# Nanobody design against a bacterial protein tyrosine phosphatase

Target, a bacterial protein tyrosine phosphatase: MCRSPFAAGLLRPWLSGRGVRVDSAGFLGPGRRSPPEAVAAAARYDIDLSAHRSELLTAHGARAADLIVVMDAAQRRQVCDRFGRSERDVLVLGDVDPEPGEGRTIRDPVSQPLAVFEEAYARIERCARELERAIG

Starting nanobody (VHH): EVQLVESGGGLVQTGGSLRLSCTASGSLSRFSDAGWYRQVPGTQYELVAGIDSSGYTDYEDSVKGRFTISRDNAKNTLYLQMNSLKPEDTGMYYCAGLDRYTSTPSWGQGTQVTVSS

Here is the predicted structure of the unmutated complex.
Amino acid sequence: MCRSPFAAGLLRPWLSGRGVRVDSAGFLGPGRRSPPEAVAAAARYDIDLSAHRSELLTAHGARAADLIVVMDAAQRRQVCDRFGRSERDVLVLGDVDPEPGEGRTIRDPVSQPLAVFEEAYARIERCARELERAIG
Amino acid sequence: EVQLVESGGGLVQTGGSLRLSCTASGSLSRFSDAGWYRQVPGTQYELVAGIDSSGYTDYEDSVKGRFTISRDNAKNTLYLQMNSLKPEDTGMYYCAGLDRYTSTPSWGQGTQVTVSS
Repeated sequence: MCRSPFAAGLLRPWLSGRGVRVDSAGFLGPGRRSPPEAVAAAARYDIDLSAHRSELLTAHGARAADLIVVMDAAQRRQVCDRFGRSERDVLVLGDVDPEPGEGRTIRDPVSQPLAVFEEAYARIERCARELERAIG
Repeated sequence: EVQLVESGGGLVQTGGSLRLSCTASGSLSRFSDAGWYRQVPGTQYELVAGIDSSGYTDYEDSVKGRFTISRDNAKNTLYLQMNSLKPEDTGMYYCAGLDRYTSTPSWGQGTQVTVSS
């Protein structure tokens, strides 16, 4: 609902010219809207989440992806356990953060004030740029 | 793992009301997201209403203004008040939640709602 749609919104325009498709999905859904704080925080990056509706990660989608990017270790375990993906194919986004003092988890800002969404999104943007650079 | 049990479904005439309940075996406050989904046989699940841990609610457009989702964390129960029911609301209704710590989804077994004309 909050973290992966924002990350996908950043990466999609950066990577589309190189033939890389970027999608987002979650473990419960489909059809959920982003909360107002997420919409407000994303708008600062020119990402419009107001029309976003969550999509459910399917076994087909999980097997078809070349790389699955998650926000924490629990999500990585879910992808590997439920869909049989190798840990090598599942990246915890916070692991690429050039600012290493925060740990690997990108905190879920749900139920928190706007400032917590803004902090999480600033970290996501920083990590997404590193990922985009690594892809080439 | 939290188990979810729905109740309150049944047969009701067009224009009638039903209140669905979903009781969790553990703490509802553990869910980062919870909601009601419905399925007409032969179709995919669709969201009816969602509620997150902050209390923000979300509704499918066709039920907005007629249905109300709520939660009572003290009773570990999620509710769906359904008013002004229409035949197209007929289906199996499921409650579901997503554990905020493990990202594990939990689904109930469903309760049937049938709206007669």

The site centres on the target loop from F27 to P35, which offers hydrophobic side chains (F27, L28) beside positive ones (R32, R33). Around it lie the N-terminus, P36, V110, S111 and a helical patch that includes Q75, Q78 and R82. The nanobody's CDR1 meets L28 and R32, CDR2 runs from R33 to S111, and CDR3 covers F27 and the helical patch. Numbering is sequential along each chain and follows no antibody scheme.

All structures and changes in binding here are predictions, not measurements. Each candidate is built on, and compared with, the best design so far, called the parent.

## 1. I51K/S103D

The I51K/S103D variant is predicted to bind much less strongly than the parent. Binder I51 in CDR2 only grazes target R32, while S103 in CDR3 rests on target F27 and Q75. The candidate has no reliable pose. Both edits add a charge, which is costly to bury, but their effects cannot be separated.

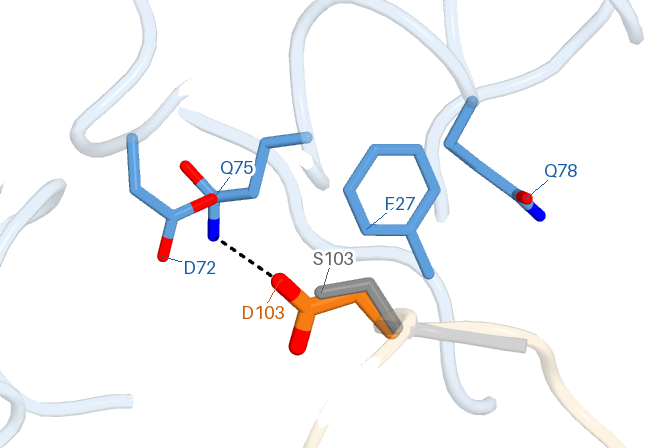
S103D near target F27, D72, Q75 and Q78, with the old side chain gray, the new one orange and target residues blue. Throughout, dashed lines are the polar contacts of just the one model drawn; the text counts only contacts that most of the models share.

## 2. I51T/L98A

I51T/L98A seems to diminish predicted affinity sharply, and the complex cannot be modelled with confidence. In the parent, CDR3 L98 lies against target L28. Alanine may be too short to keep that hydrophobic contact, although the polar threonine at 51 could also be responsible.

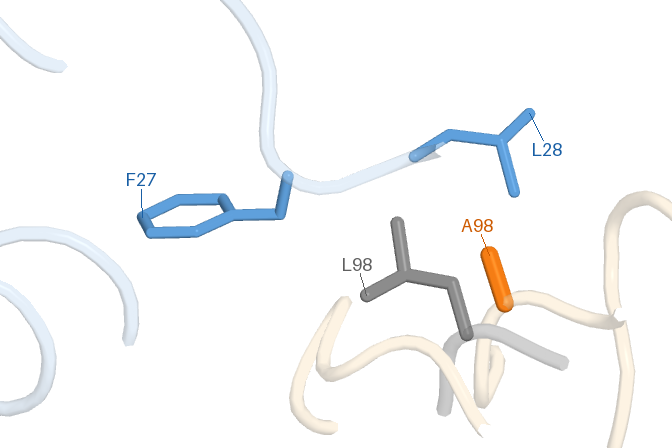
L98A beside target F27 and L28.

## 3. D33S/I51V

With D33S/I51V, predicted affinity worsens greatly. Binder D33 in CDR1 touches target M1 and L28 and forms a salt bridge with R32, which neutral serine cannot do. That is a plausible cost, but no dependable pose emerges and position 51 changes too.

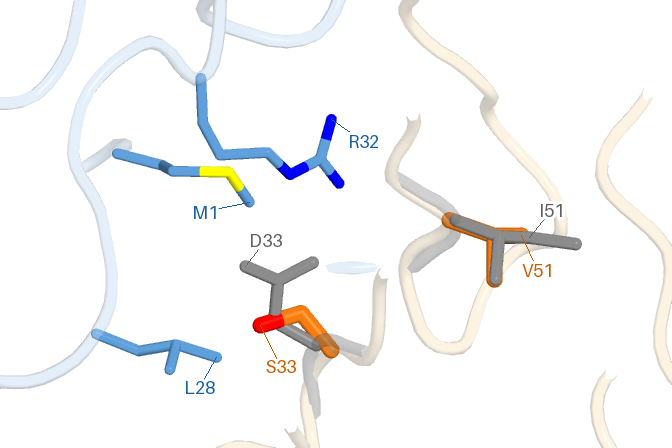
D33S/I51V laid onto the parent's pose, with target M1, L28 and R32.

## 4. S32T/A96S

The S32T/A96S variant is expected to bind less strongly than the parent. CDR1 S32 just brushes target V110, and CDR3 A96 just brushes L28. The candidate's placement is uncertain, and such faint contacts do not explain the loss.

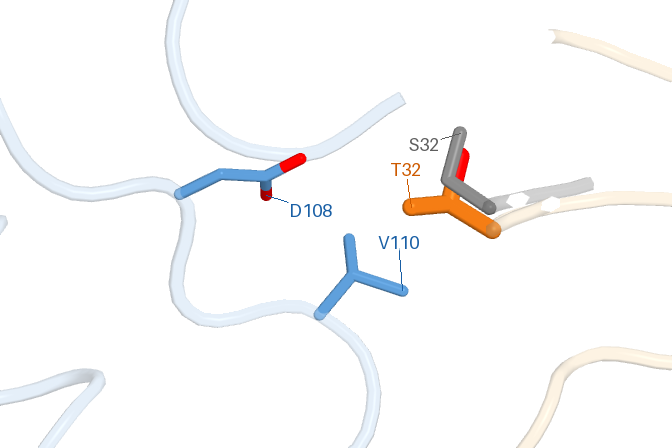
S32T near target D108 and V110.

## 5. I51L/S103K

I51L/S103K appears to cut predicted affinity heavily, again without a credible pose. Leucine keeps position 51 hydrophobic but changes its shape. Lysine puts a long, positive side chain where the small binder S103 meets target F27 and Q75, and either change could disturb the fit.

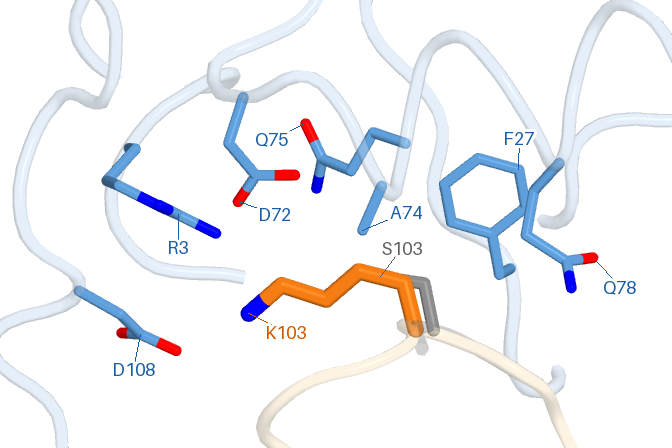
S103K among target R3, F27, D72, A74, Q75, Q78 and D108.

## 6. I51M/L98A/S103N/P105S

For I51M/L98A/S103N/P105S, computed affinity is far lower and no pose is trustworthy. The CDR3 edits alter the parent's contacts with target L28, F27, Q75 and R82 all at once. Every replacement of binder I51 has now accompanied a large drop. This position usually faces the nanobody core, so it may support CDR2, though it is never edited alone.

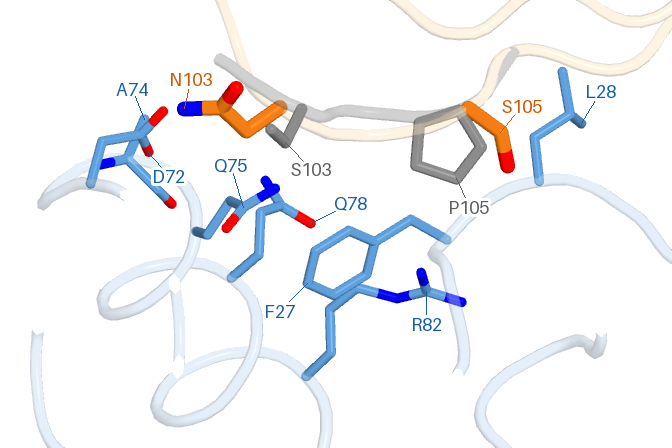
S103N/P105S laid onto the parent's pose, with target F27, L28, D72, A74, Q75, Q78 and R82.

## 7. S53L/Y56F

The S53L/Y56F variant is predicted to bind more strongly than the parent. In CDR2, L53 trades serine's hydrogen bond to target S111 for packing against it, and neighbouring S54 loses its backbone bond to S111. Binder Y56 touches target P36, whereas F56 spreads across S34, P35 and P36.

Prolines make good partners for aromatic rings, and removing the hydroxyl may let this ring settle closer. Neither edit is isolated, and both carry forward into the new parent.

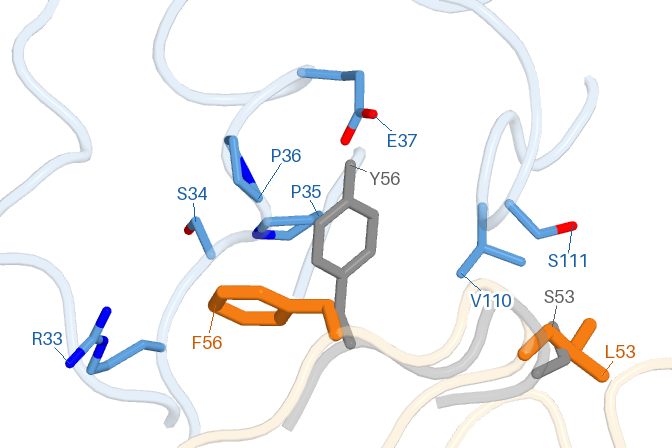
Y56F/S53L with target R33, S34, P35, P36, E37, V110 and S111.

## 8. D33E/D52W

D33E/D52W seems to enhance affinity in the prediction. Binder E33 keeps the salt bridge to target R32 while its packing shifts from M1 and R32 to L28. In CDR2, D52 rests on target V110, but W52 also reaches M1, C2 and P35 and hydrogen-bonds to the R33 backbone. Binder L53 picks up V110, and F56 lets go of S34.

A large ring plausibly suits this mostly nonpolar patch better than a carboxylate, although the glutamate may contribute. This candidate becomes the parent.

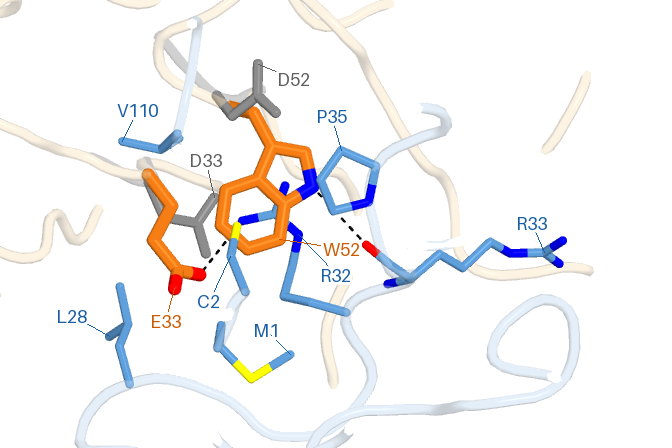
D52W/D33E with target M1, C2, L28, R32, R33, P35 and V110.

## 9. F56L/T104P

With F56L/T104P, predicted affinity falls steeply and the pose is unresolved. Leucine removes the aromatic face that binder F56 lays on target P35 and P36. Proline removes the hydroxyl of CDR3 T104, a residue hydrogen-bonded to target Q78, and also constrains the backbone.

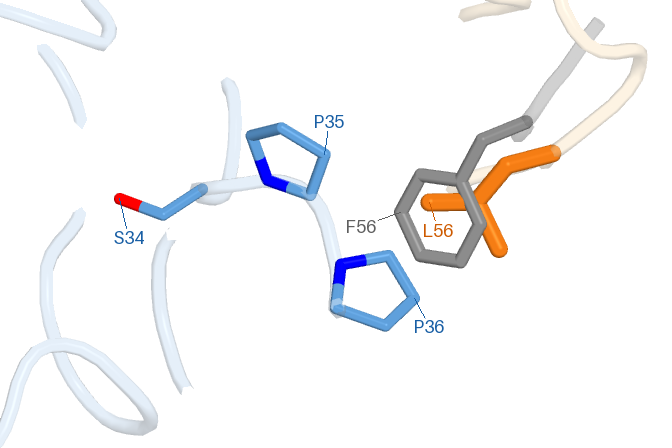
F56L beside target S34, P35 and P36.

## 10. L53V/F56L/Y101M/T104G

The L53V/F56L/Y101M/T104G variant is expected to bind far more weakly than the parent. Binder V53 keeps target V110 but loses S111, and G104 gives up the bond to Q78. L56 still touches P35 and P36, while position 101 stays marginal to A74.

Binder W52 also loses its bond to the target R33 backbone, and D58 moves its salt bridge from R32 to R33. The cost may be spread over several of these changes.

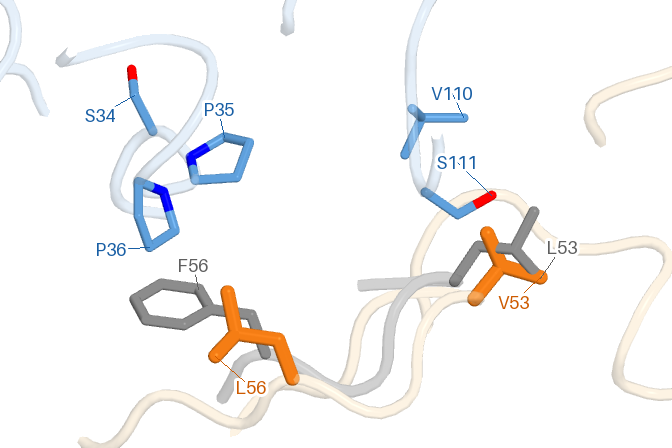
F56L/L53V with target S34, P35, P36, V110 and S111.

## 11. E33D/G50Q/L53W/G97S

E33D/G50Q/L53W/G97S appears to reduce predicted affinity greatly. Binder D33 retains the salt bridge to target R32 but loses L28, W53 keeps S111 but loses V110, and S97 remains peripheral.

Where binder G50 scarcely meets the target, Q50 presses on R32 and bonds to the R33 backbone. Binder W52 loses its own bond to that backbone and D58 leaves R32 for R33, so the glutamine may displace existing contacts as it adds new ones.

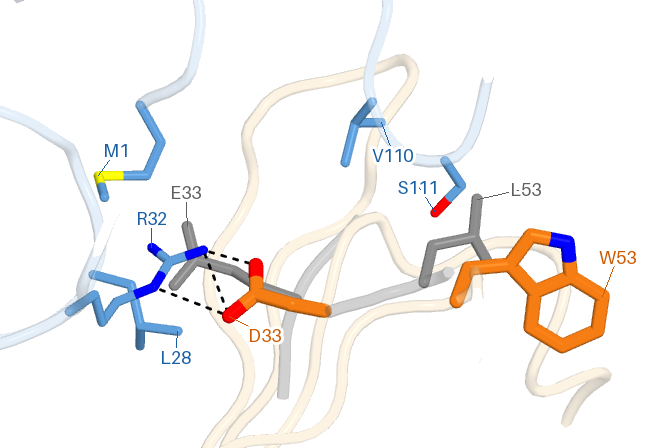
E33D/L53W with target M1, L28, R32, V110 and S111.

## 12. W52L/S103Y

For W52L/S103Y, computed affinity stays about the same. Binder L52 keeps only target P35 from tryptophan's broad footprint. Y103 retains serine's contacts with target F27 and Q75, adds packing on D72 and A74, and hydrogen-bonds to R3, D72 and, through the backbone, Q78.

A gain at 103 may be offsetting a loss at 52. The parent stays as it is.

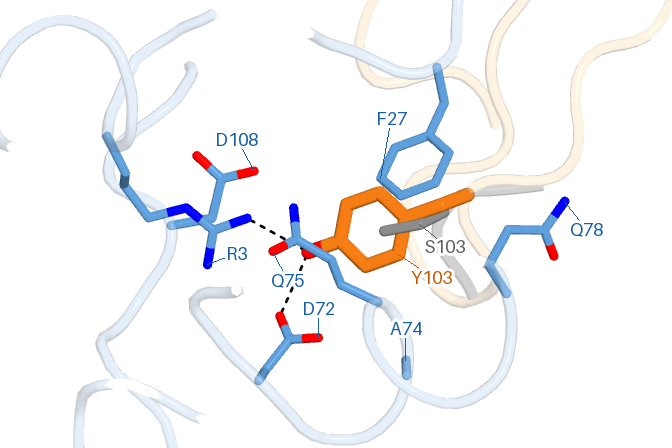
S103Y among target R3, F27, D72, A74, Q75, Q78 and D108.

## 13. G97L/P105S

The G97L/P105S variant is predicted to bind less strongly than the parent. Despite its bulk, binder L97 hardly touches target L28, while S105 loses proline's packing against R82. Binder A34 and Y37 gain hydrogen bonds to the target's R32 and G29, but A96 slips off L28. Replacing a glycine and a proline may also change the preferred shape of CDR3.

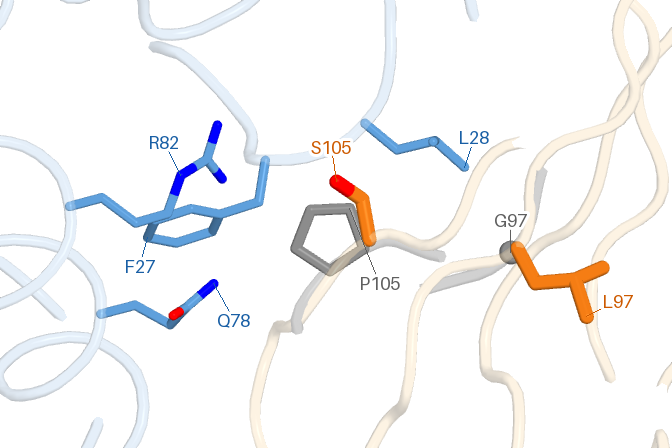
P105S/G97L with target F27, L28, Q78 and R82.

## 14. S32Y/G50R

S32Y/G50R seems to lower predicted affinity drastically, leaving no convincing pose. In this parent, binder S32 sits against target V110, where tyrosine may not fit. Arginine at 50 would bring both bulk and a like charge next to target R32.

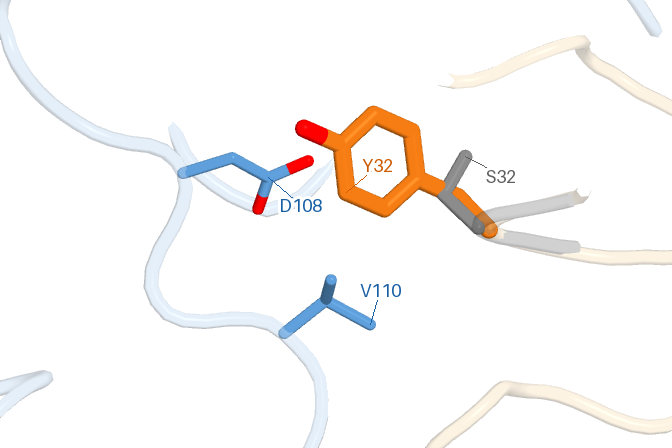
S32Y laid onto the parent's pose, with target D108 and V110.

## 15. W52D/S103K

With W52D/S103K, predicted affinity is much worse. Binder D52 only skims target R32 and P35, giving up tryptophan's packing and hydrogen bond. K103 touches target F27, A74 and Q75 and forms salt bridges with D72 and D108, but it also lies near the positive R3.

That repulsion and the cost of desolvating lysine may cancel the bridges, and the vacated patch at 52 could itself account for the drop.

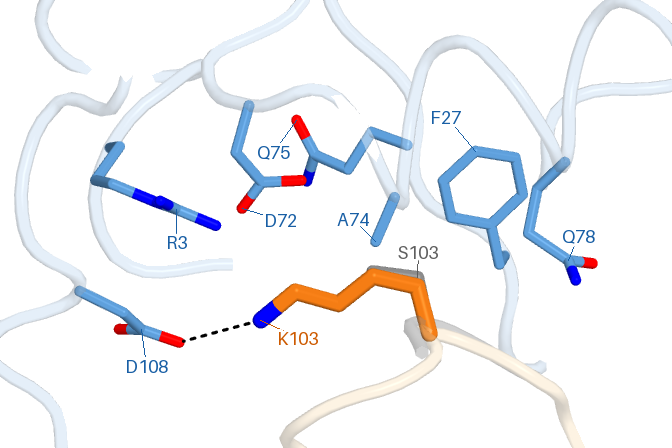
S103K with target R3, F27, D72, A74, Q75, Q78 and D108.

## 16. S54Y/D58W

The S54Y/D58W variant is expected to bind much more weakly and cannot be placed reliably. In CDR2, D58 lies against target R32 and R33, forming a salt bridge with the first and a hydrogen bond to the backbone of the second. Tryptophan removes that charge, while tyrosine at 54 may crowd target S111.

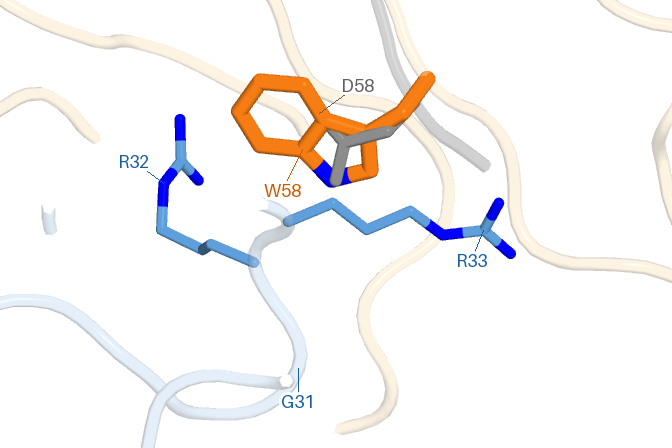
D58W beside target G31, R32 and R33.

## 17. E33H/L53N/D58Q/P105H

E33H/L53N/D58Q/P105H appears to weaken predicted binding severely, and the pose is again uncertain. The binder loses both acids that pair with target R32, which is a likely cause. It also puts polar side chains where L53 meets target V110 and S111 and where P105 meets R82.

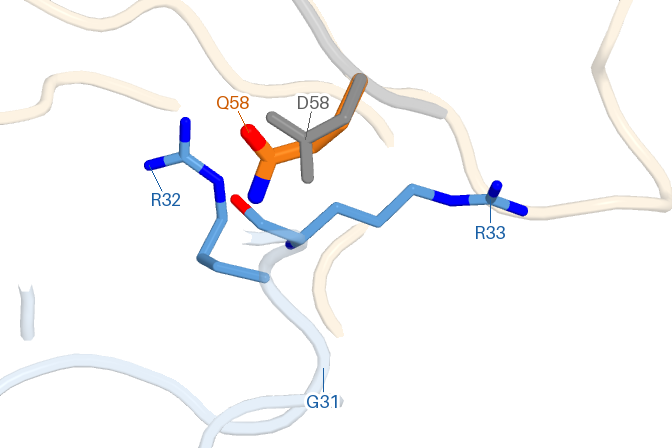
D58Q laid onto the parent's pose, with target G31, R32 and R33.

## 18. A34P/W52L/L53G/S103Y

For A34P/W52L/L53G/S103Y, predicted affinity improves. Binder Y103 again bonds to target R3 and D72 and nestles against F27, D72, A74 and Q75. L52 covers target M1, P35 and V110, though without tryptophan's hydrogen bond. G53 swaps side-chain packing for a backbone bond to S111.

In CDR1, A34 barely reaches target R32, whereas P34 and its neighbour E33 both make backbone bonds to it. Binder E33 and D58 lose their salt bridges to R32.

Since W52L/S103Y alone is about neutral in candidate 12, the gain depends on adding A34P, L53G or both. They may reshape the loops so that leucine sits more fully on the target. All these edits are kept.

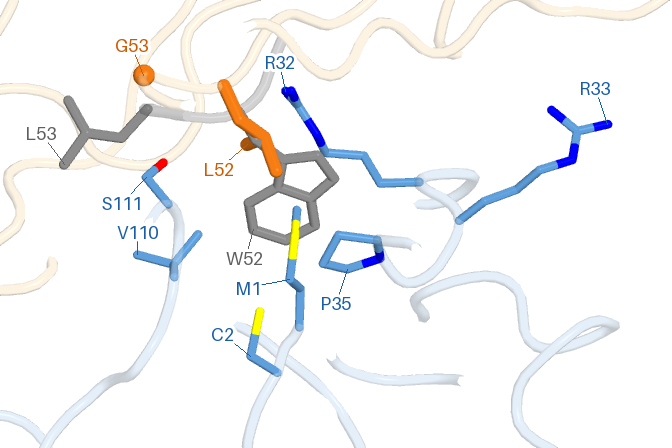
W52L/L53G with target M1, C2, R32, R33, P35, V110 and S111.

## Final design and what the target favors

Candidate 18 is the best design overall: EVQLVESGGGLVQTGGSLRLSCTASGSLSRFSEPGWYRQVPGTQYELVAGILGSGFTDYEDSVKGRFTISRDNAKNTLYLQMNSLKPEDTGMYYCAGLDRYTYTPSWGQGTQVTVSS

It differs from the start by D33E/A34P/D52L/S53G/Y56F/S103Y and is predicted to bind far more strongly. Confidence in its modelled interface is moderate.

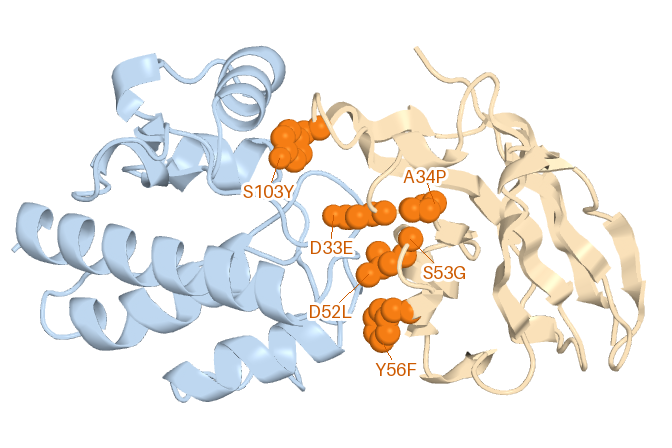
The whole final complex, with the target pale blue, the binder pale orange and side chains that differ from the start as orange spheres.

The predictions favor a hydrophobic residue at binder position 52 against target M1, P35 and V110, and phenylalanine at 56 over P35 and P36. At 103 they favor tyrosine, which combines packing near target F27 with hydrogen bonds to R3 and D72. Binder L98 and framework W107 cover target L28, while framework Y37 and L47 rest on G29 and R32.

Acids at binder 58 and 61 pair with target R33 in the final model. An acid at 33 is present in every improved design, although its salt bridge to R32 is dispensable. Backbone bonds from binder 33 and 34 to R32, and from 53 and 54 to S111, complete the fit, with proline at 34 and glycine at 53 favored in combination.

The predictions argue against replacing binder I51, enlarging G50, shortening L98, charging position 103, removing the acids at 33 and 58, or disturbing T104 and P105. All of these edits come in combinations, so each caution is an inference.